Editing a minibinder against an ABM domain-containing protein

The target is a bacterial ABM domain-containing protein.

Target sequence: MAVKILIKRKFKHGNIQAASRFVINNRSGAMQQPGYISSETLRSIDDKDKILVVSMWENMEAWEAWKNSEIRKANVAELNDYLIGEAEYERYSLGLPLE

Starting minibinder: MSEELIREIVRVVRTSRSQDEMLERVAELLKRTLSAKEYQEVRLSVYQTVQAAWEKYGGKNVPEEELARALQ

Every structure and every effect on binding described here comes from a computer prediction, and none has been measured.

1. The first mutant combines Lys31Tyr and Arg43Ile, and computed binding drops sharply from that of the starting design. In the original binder, Lys31 on helix 2 forms a salt bridge with the target's Glu58, while Arg43 on helix 3 hydrogen bonds to the backbone of the target's Gln33 and Tyr36. Tyrosine lacks the positive charge for the salt bridge, and the isoleucine side chain cannot donate a hydrogen bond. The mutant has no reliable predicted placement on the target, and either edit could be responsible. Neither is kept.

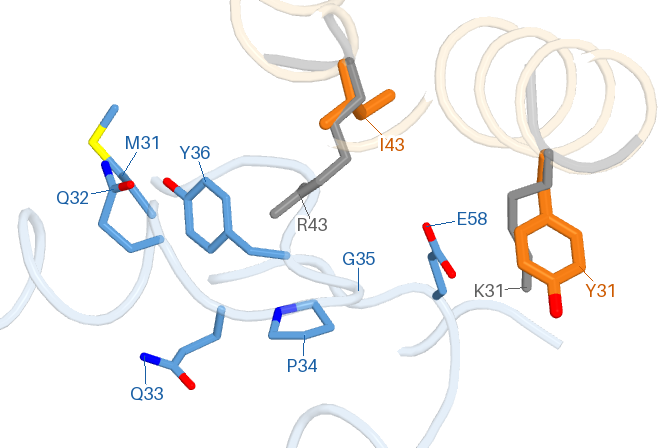
Lys31Tyr and Arg43Ile laid onto the earlier design's pose near target Gln33, Tyr36 and Glu58, with old side chains in gray, new ones in orange and target residues in blue. Throughout, dashed lines are the polar contacts of just the one model drawn; the description keeps to bonds found in a majority of the models.

2. With Ala27Val and Ala68Arg, computed binding goes up. Ala27, on binder helix 2, only grazes the target's Ile37 and Glu58, whereas valine's extra methyl groups let it rest against both. Position 68, on helix 4, makes no lasting contact as either residue. Elsewhere, the binder's Arg17 picks up a contact with target Leu98. Filling spare room at position 27 is the likeliest explanation, although the edits are not tested separately. This becomes the best design so far, with both carried forward.

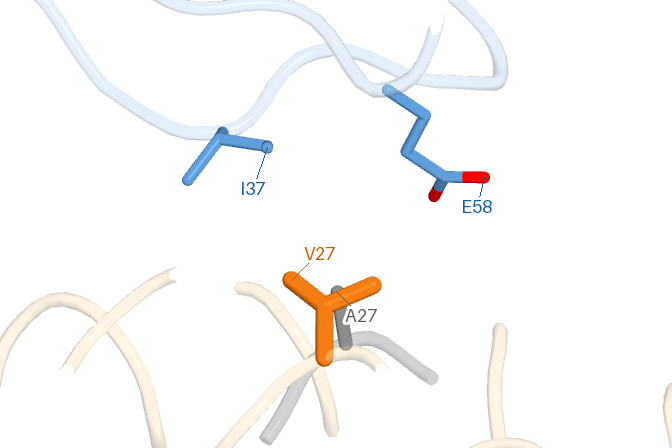
Ala27Val beside the target's Ile37 and Glu58.

3. Val27Ile together with Arg43Glu sends computed binding far below the best design so far. The binder no longer settles into a convincing position. Isoleucine adds a carbon where valine already meets target Ile37 and Glu58, which might crowd the site. Glutamate reverses the charge at position 43 and cannot donate the hydrogen bonds that arginine makes to the target's backbone. That looks like the more serious change, but the pairing leaves the question open. Val27 and Arg43 stay.

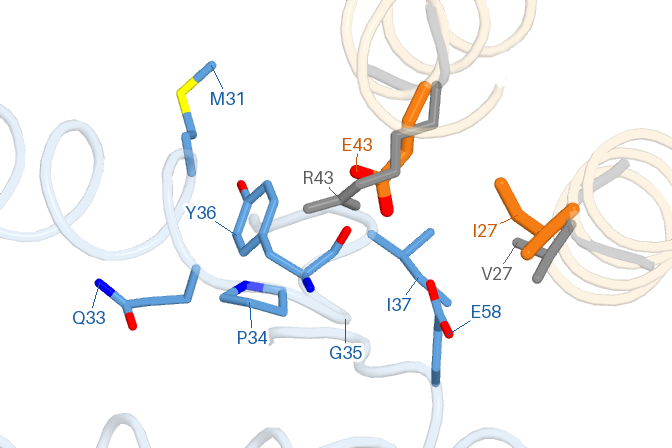
Val27Ile and Arg43Glu laid onto the earlier design's pose, near target Gln33, Tyr36, Ile37 and Glu58.

4. Leu44Ile on its own leaves computed binding about level. Leu44, on binder helix 3, lies against the target's Tyr36, and isoleucine does the same. They are hydrophobic isomers, so this contact apparently tolerates a shift in where the side chain branches. The contact between binder Arg17 and target Leu98 disappears at no evident cost. With nothing gained, leucine is retained.

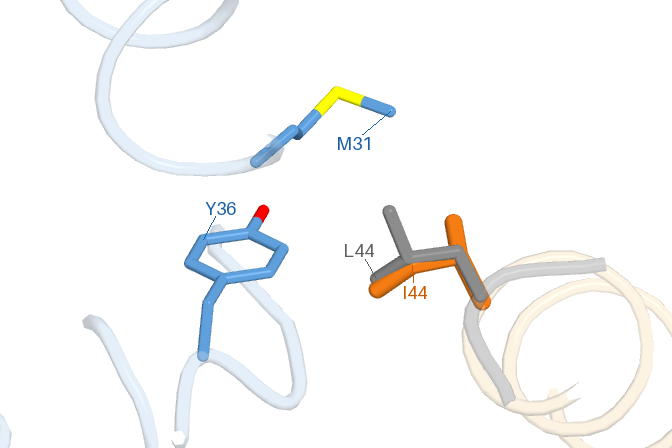
Leu44Ile next to the target's Met31 and Tyr36.

5. Next come Asp20Arg and Gln48Lys, and computed binding falls steeply. Asp20, on binder helix 2, forms a salt bridge with target Lys4 and also touches Leu94. Arginine would put a longer, positively charged side chain next to that lysine, turning attraction into repulsion. Gln48, on helix 3, only brushes target Met31, so it has less to lose. The prediction finds no dependable arrangement for the complex. I suspect position 20, though this mutant alone cannot establish that, and both edits are dropped.

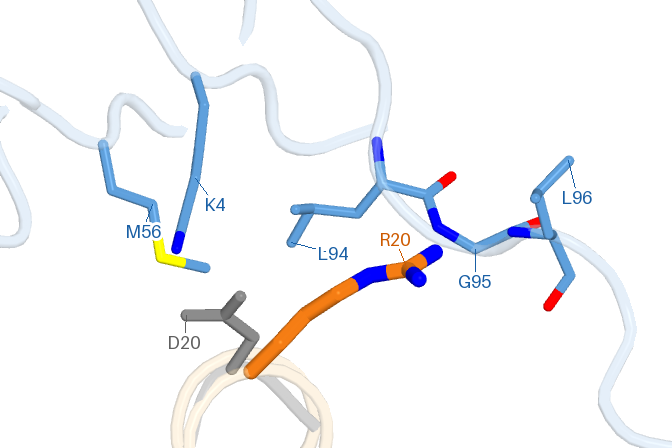
Asp20Arg laid onto the earlier design's pose, beside target Lys4, Met56 and Leu94.

6. The pair Arg43Met and Leu44Asn brings a large fall in computed binding. Methionine keeps much of arginine's length and flexibility, but lacks the guanidinium group that hydrogen bonds to the backbone of target Gln33 and Tyr36. Asparagine puts a polar amide where leucine offers Tyr36 a hydrophobic surface. These neighbors on helix 3 thus both lose the chemistry they use at the same target loop, and the binder's placement becomes uncertain. The best design so far is unchanged.

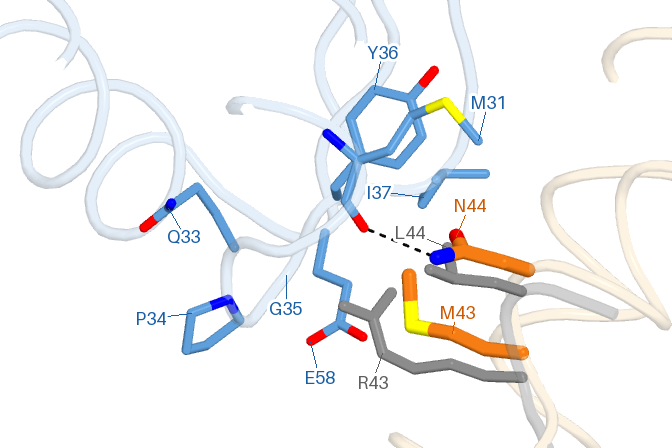
Arg43Met and Leu44Asn near the target's Met31, Gln33 and Tyr36.

7. Arg11Glu makes no real difference to computed binding. Position 11 is on binder helix 1, and neither side chain has a consistent contact with the target, which probably explains why even a charge reversal is tolerated. Binder Arg17 again loses touch with target Leu98, reinforcing the impression that this contact matters little. The edit is not taken forward.

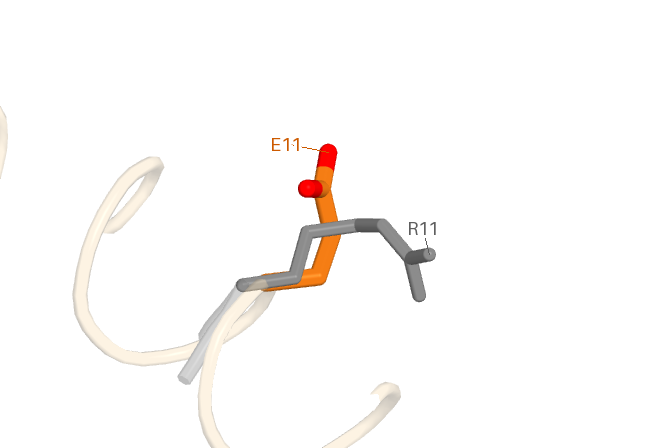
Arg11Glu, with no target residue close enough to be drawn.

8. When Arg43Tyr is combined with Leu44Trp, computed binding goes down a long way. Tyrosine can donate a hydrogen bond, but its single hydroxyl on a rigid ring is a poor copy of the arginine tip that reaches the backbone of target Gln33 and Tyr36. Tryptophan is hydrophobic like leucine, yet much bulkier, and may not fit against Tyr36. No well-defined binding position emerges, so these are inferences from the earlier structure. Both edits are discarded.

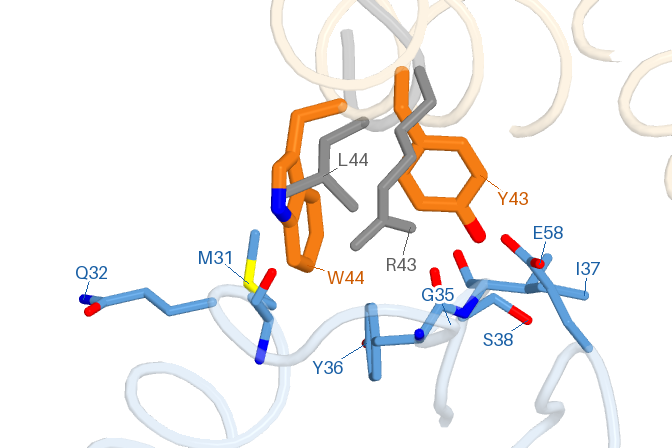
Arg43Tyr and Leu44Trp laid onto the earlier design's pose, near target Met31, Gly35, Tyr36 and Ile37.

9. This mutant carries Arg17Lys and Arg43Phe, and its computed binding is much lower. Arg17, in a binder loop, lies against target Leu98 and hydrogen bonds to its backbone. Lysine preserves the charge, and the Leu98 packing has already proved dispensable. Phenylalanine, however, removes all side-chain hydrogen bonding at position 43, and the model cannot place the binder with any certainty. Every mutant lacking Arg43 has now behaved this way. Each has a second edit, but the shared loss points strongly to that arginine. Both arginines remain.

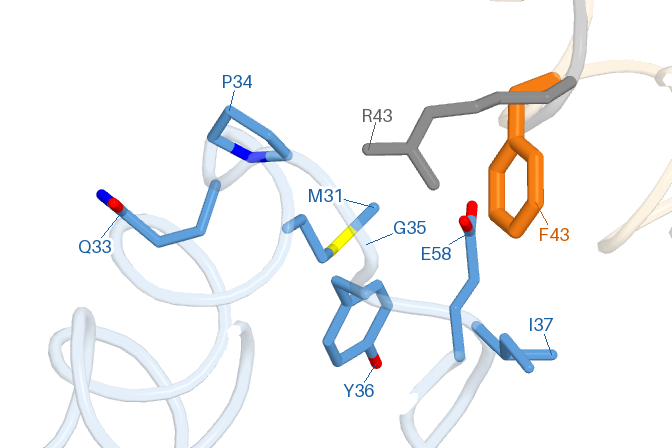
Arg43Phe laid onto the earlier design's pose, next to target Gln33, Pro34, Gly35 and Tyr36.

10. With Leu44Met and Gln48Lys, computed binding holds roughly steady. Methionine takes over leucine's contact with target Tyr36, consistent with position 44 accepting a medium-sized hydrophobic side chain. Lys48 gives up glutamine's faint contact with target Met31, and binder Arg17 comes away from Leu98. Since Gln48Lys is tolerated here, Asp20Arg becomes the more probable cause of the drop in mutant 5. Neither edit is adopted.

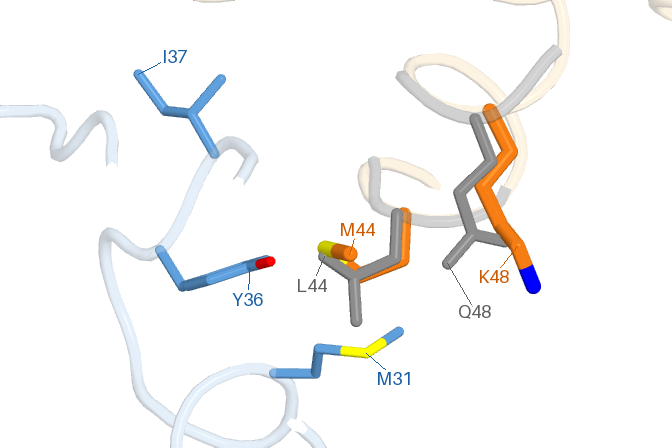
Leu44Met and Gln48Lys near the target's Met31, Tyr36 and Ile37.

11. Asp20Ile plus Gln48Thr lowers computed binding heavily. Isoleucine might in principle suit target Leu94, but it cannot replace aspartate's salt bridge with Lys4. Threonine shortens a side chain that hardly reaches target Met31, and it is also less favorable in a helix. The complex has no trustworthy predicted arrangement. Taken with mutant 5, this suggests that the negative charge at position 20 matters, although threonine may share the blame. The best design so far stands.

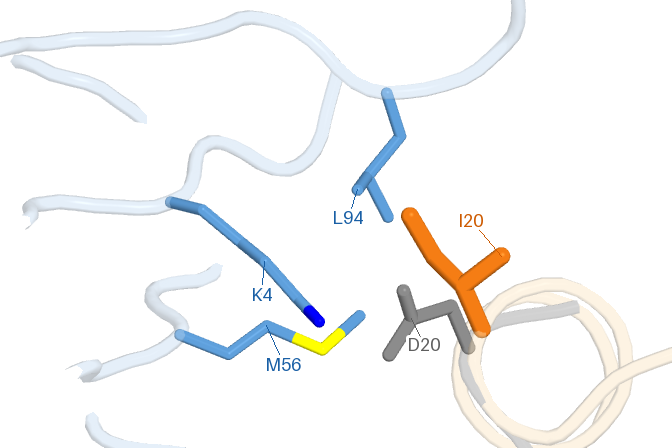
Asp20Ile laid onto the earlier design's pose, beside target Lys4, Met56 and Leu94.

12. The single edit Tyr39Phe raises computed binding. Tyr39, on binder helix 3, rests on target Glu58 and hydrogen bonds to it. Phenylalanine keeps the ring but lacks the hydroxyl, and only skims Glu58. The contact between binder Arg17 and target Leu98 goes too. The gain belongs to this edit, but these lost contacts do not explain it. Evidently a hydrogen bond seen in a model is not always worth preserving. Phe39 joins Val27 and Arg68 in the new best design so far.

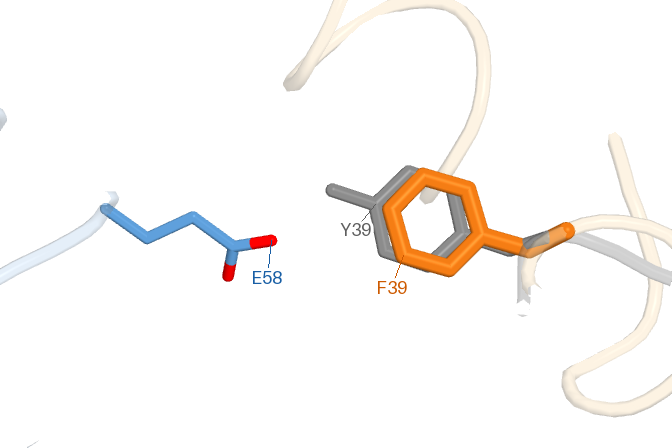
Tyr39Phe beside the target's Glu58.

13. For Leu23Ala with Leu44Arg, computed binding is down by a wide margin. Leu23, on binder helix 2, sits against the target's Ile37 and Met56, and alanine is probably too short to cover that hydrophobic patch. Leu44 touches target Met31 as well as Tyr36 in the best design so far, and arginine would bring a charge to that largely nonpolar contact. Either change could account for the binder losing a clear position on the target. Both leucines are kept.

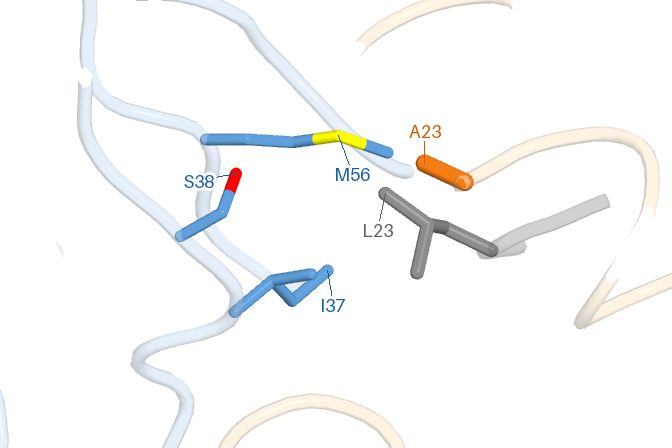
Leu23Ala near the target's Ile37, Ser38 and Met56.

14. Phe39Met and Leu44Ile together cut computed binding substantially. The contacts change only a little: Met39 skims target Glu58 as phenylalanine does, and Ile44 stays on Tyr36 while losing Met31. That hardly explains so large a drop. Leu44Ile is neutral in mutant 4, so suspicion falls on the loss of the aromatic ring at position 39, with the caveat that the earlier test has Tyr39 in the background. The mutant is set aside.

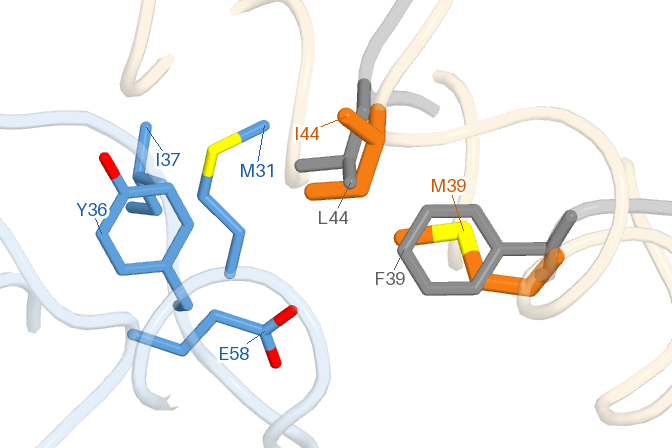
Phe39Met and Leu44Ile near the target's Met31, Tyr36, Ile37 and Glu58.

15. Glu24Leu is paired with Gln40Glu, and computed binding rises. Glu24, on binder helix 2, touches target Ala2 and hydrogen bonds to its backbone. Leucine gives up that bond, keeps the contact with Ala2, and also reaches Met56 and Leu94. These are all nonpolar side chains, so leucine plausibly suits them better than a carboxylate does, and it extends the patch formed by neighboring Leu23. Position 40, on helix 3, has no persistent target contact before or after. Leu24 is the likelier contributor, though it is not isolated, and both edits enter the best design so far.

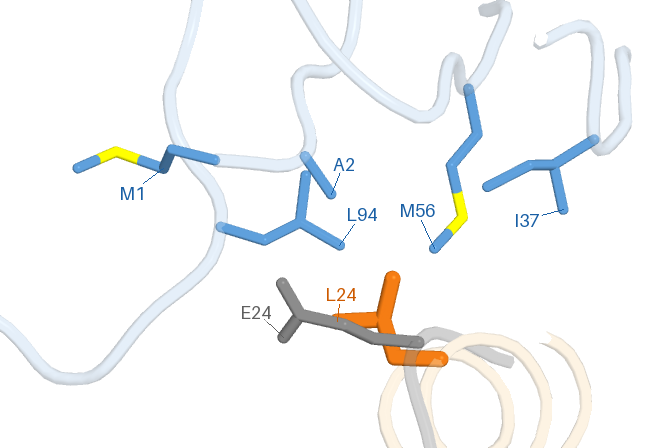
Glu24Leu among the target's Ala2, Met56 and Leu94.

16. Combining Tyr47Phe with Gln51Val takes computed binding down markedly. Both sit on binder helix 3. Phe47 still lies against target Ile37, as tyrosine does, while Val51 loses glutamine's light touch on Ile37 and Ser38. Such modest contact changes do not readily explain the result. The missing hydroxyl, the missing amide or valine's poorer fit to a helix could each play a part. Note that the tyrosine-to-phenylalanine swap that helps at position 39 cannot be assumed to help here. Tyr47 and Gln51 stay.

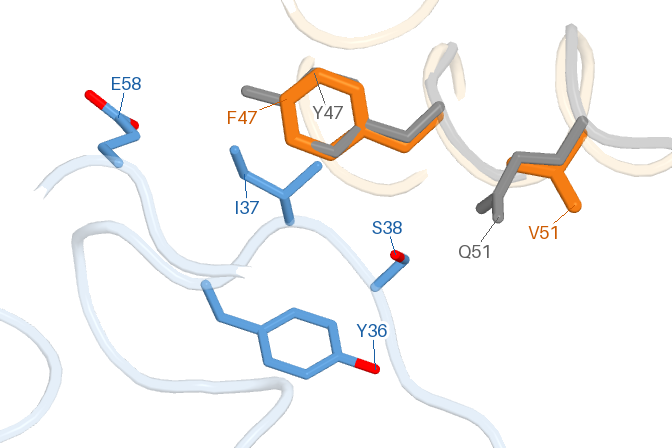
Tyr47Phe and Gln51Val near the target's Tyr36, Ile37 and Ser38.

17. After Gln48Met, computed binding is essentially unchanged. Methionine, like glutamine, makes only glancing contact with target Met31. A more hydrophobic side chain probably gains little when so little of it meets the target. Along with the lysine in mutant 10, this suggests that binder position 48 is a permissive spot at the rim of the interface. Glutamine is left in place.

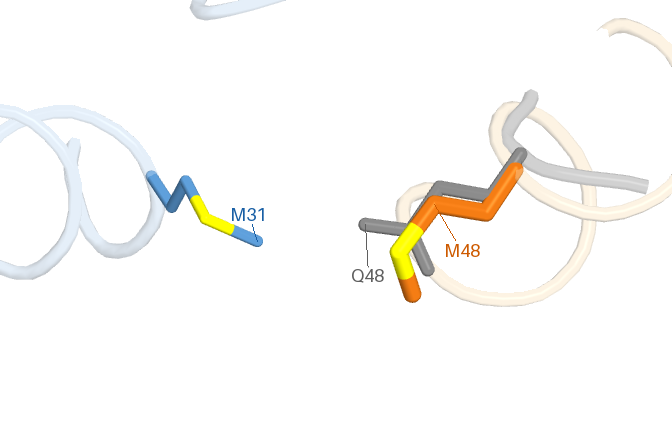
Gln48Met beside the target's Met31.

18. Phe39Lys with Leu44Ile gives much lower computed binding. Lys39 forms a salt bridge with target Glu58, which phenylalanine scarcely reaches, and Ile44 keeps the contact with Tyr36. The contacts alone would suggest an improvement, so they do not explain the outcome. As in mutant 14, a flexible chain replaces the ring at position 39, and the ring may help hold the binder's helices in shape. Both mutants also carry Leu44Ile, however, so a harmful combination remains possible. Neither edit is carried forward.

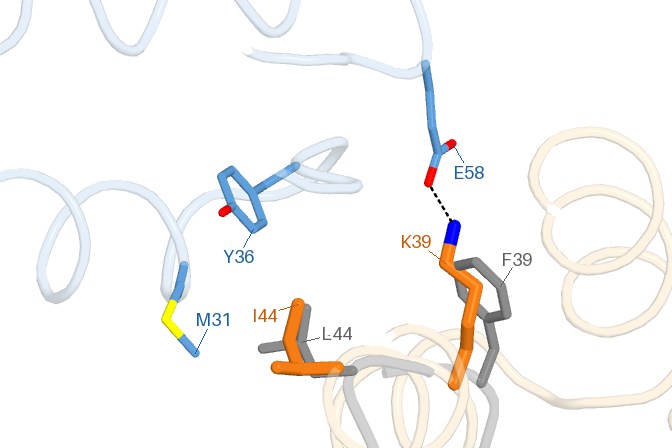
Phe39Lys and Leu44Ile near the target's Met31, Tyr36 and Glu58.

19. With Val27Arg and Leu44Met, computed binding drops a great deal. Val27 fits against target Ile37 and Glu58. Arginine might seem a natural partner for the glutamate, but it is long and charged, and this site appears to suit something compact and nonpolar. The binder is left without a credible position on the target. Methionine maintains the Tyr36 contact in mutant 10, which makes Val27Arg the more likely cause, though that is a different background. Both edits are rejected.

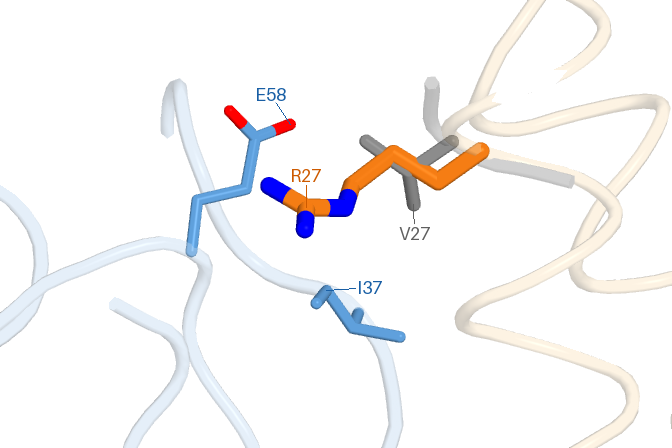
Val27Arg laid onto the earlier design's pose, beside target Ile37 and Glu58.

The best design overall is mutant 15, which differs from the start by Glu24Leu, Ala27Val, Tyr39Phe, Gln40Glu and Ala68Arg. Its computed binding is far above that of the starting design, and its interface is predicted with confidence.

Final minibinder: MSEELIREIVRVVRTSRSQDEMLLRVVELLKRTLSAKEFEEVRLSVYQTVQAAWEKYGGKNVPEEELRRALQ

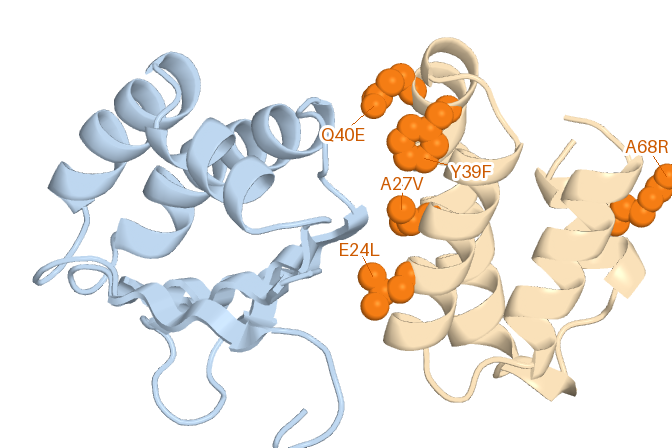
The whole final complex, with the target in pale blue, the binder in pale orange and the side chains that differ from the start as orange spheres.

For this target, the predictions favor a hydrophobic face on binder helices 2 and 3. Leu23 covers the target's Ile37 and Met56, Leu24 meets Ala2, Met56 and Leu94, and a compact Val27 fits against Ile37 and Glu58. Binder Tyr47 also rests on Ile37, and is best kept together with Gln51. Position 44 suits a medium-sized hydrophobic residue against target Tyr36, with leucine the safest choice.

Around that face, the predictions favor keeping specific polar side chains on the binder: Asp20 paired with target Lys4, Lys31 paired with Glu58, and Arg43 hydrogen bonded to the backbone of Gln33 and Tyr36. The case is strongest for Arg43 and thinnest for Lys31, and all of it rests on paired edits. Position 39 appears to want an aromatic ring, with phenylalanine preferred to tyrosine, while positions 11 and 48 offer some freedom.

The predictions argue against removing those charged anchors, shrinking Leu23, putting arginine at position 27, or placing a polar or very bulky side chain at position 44. They also give no support to adding polar contacts with target Glu58 from position 39, where the best computed binding comes from a ring that makes none.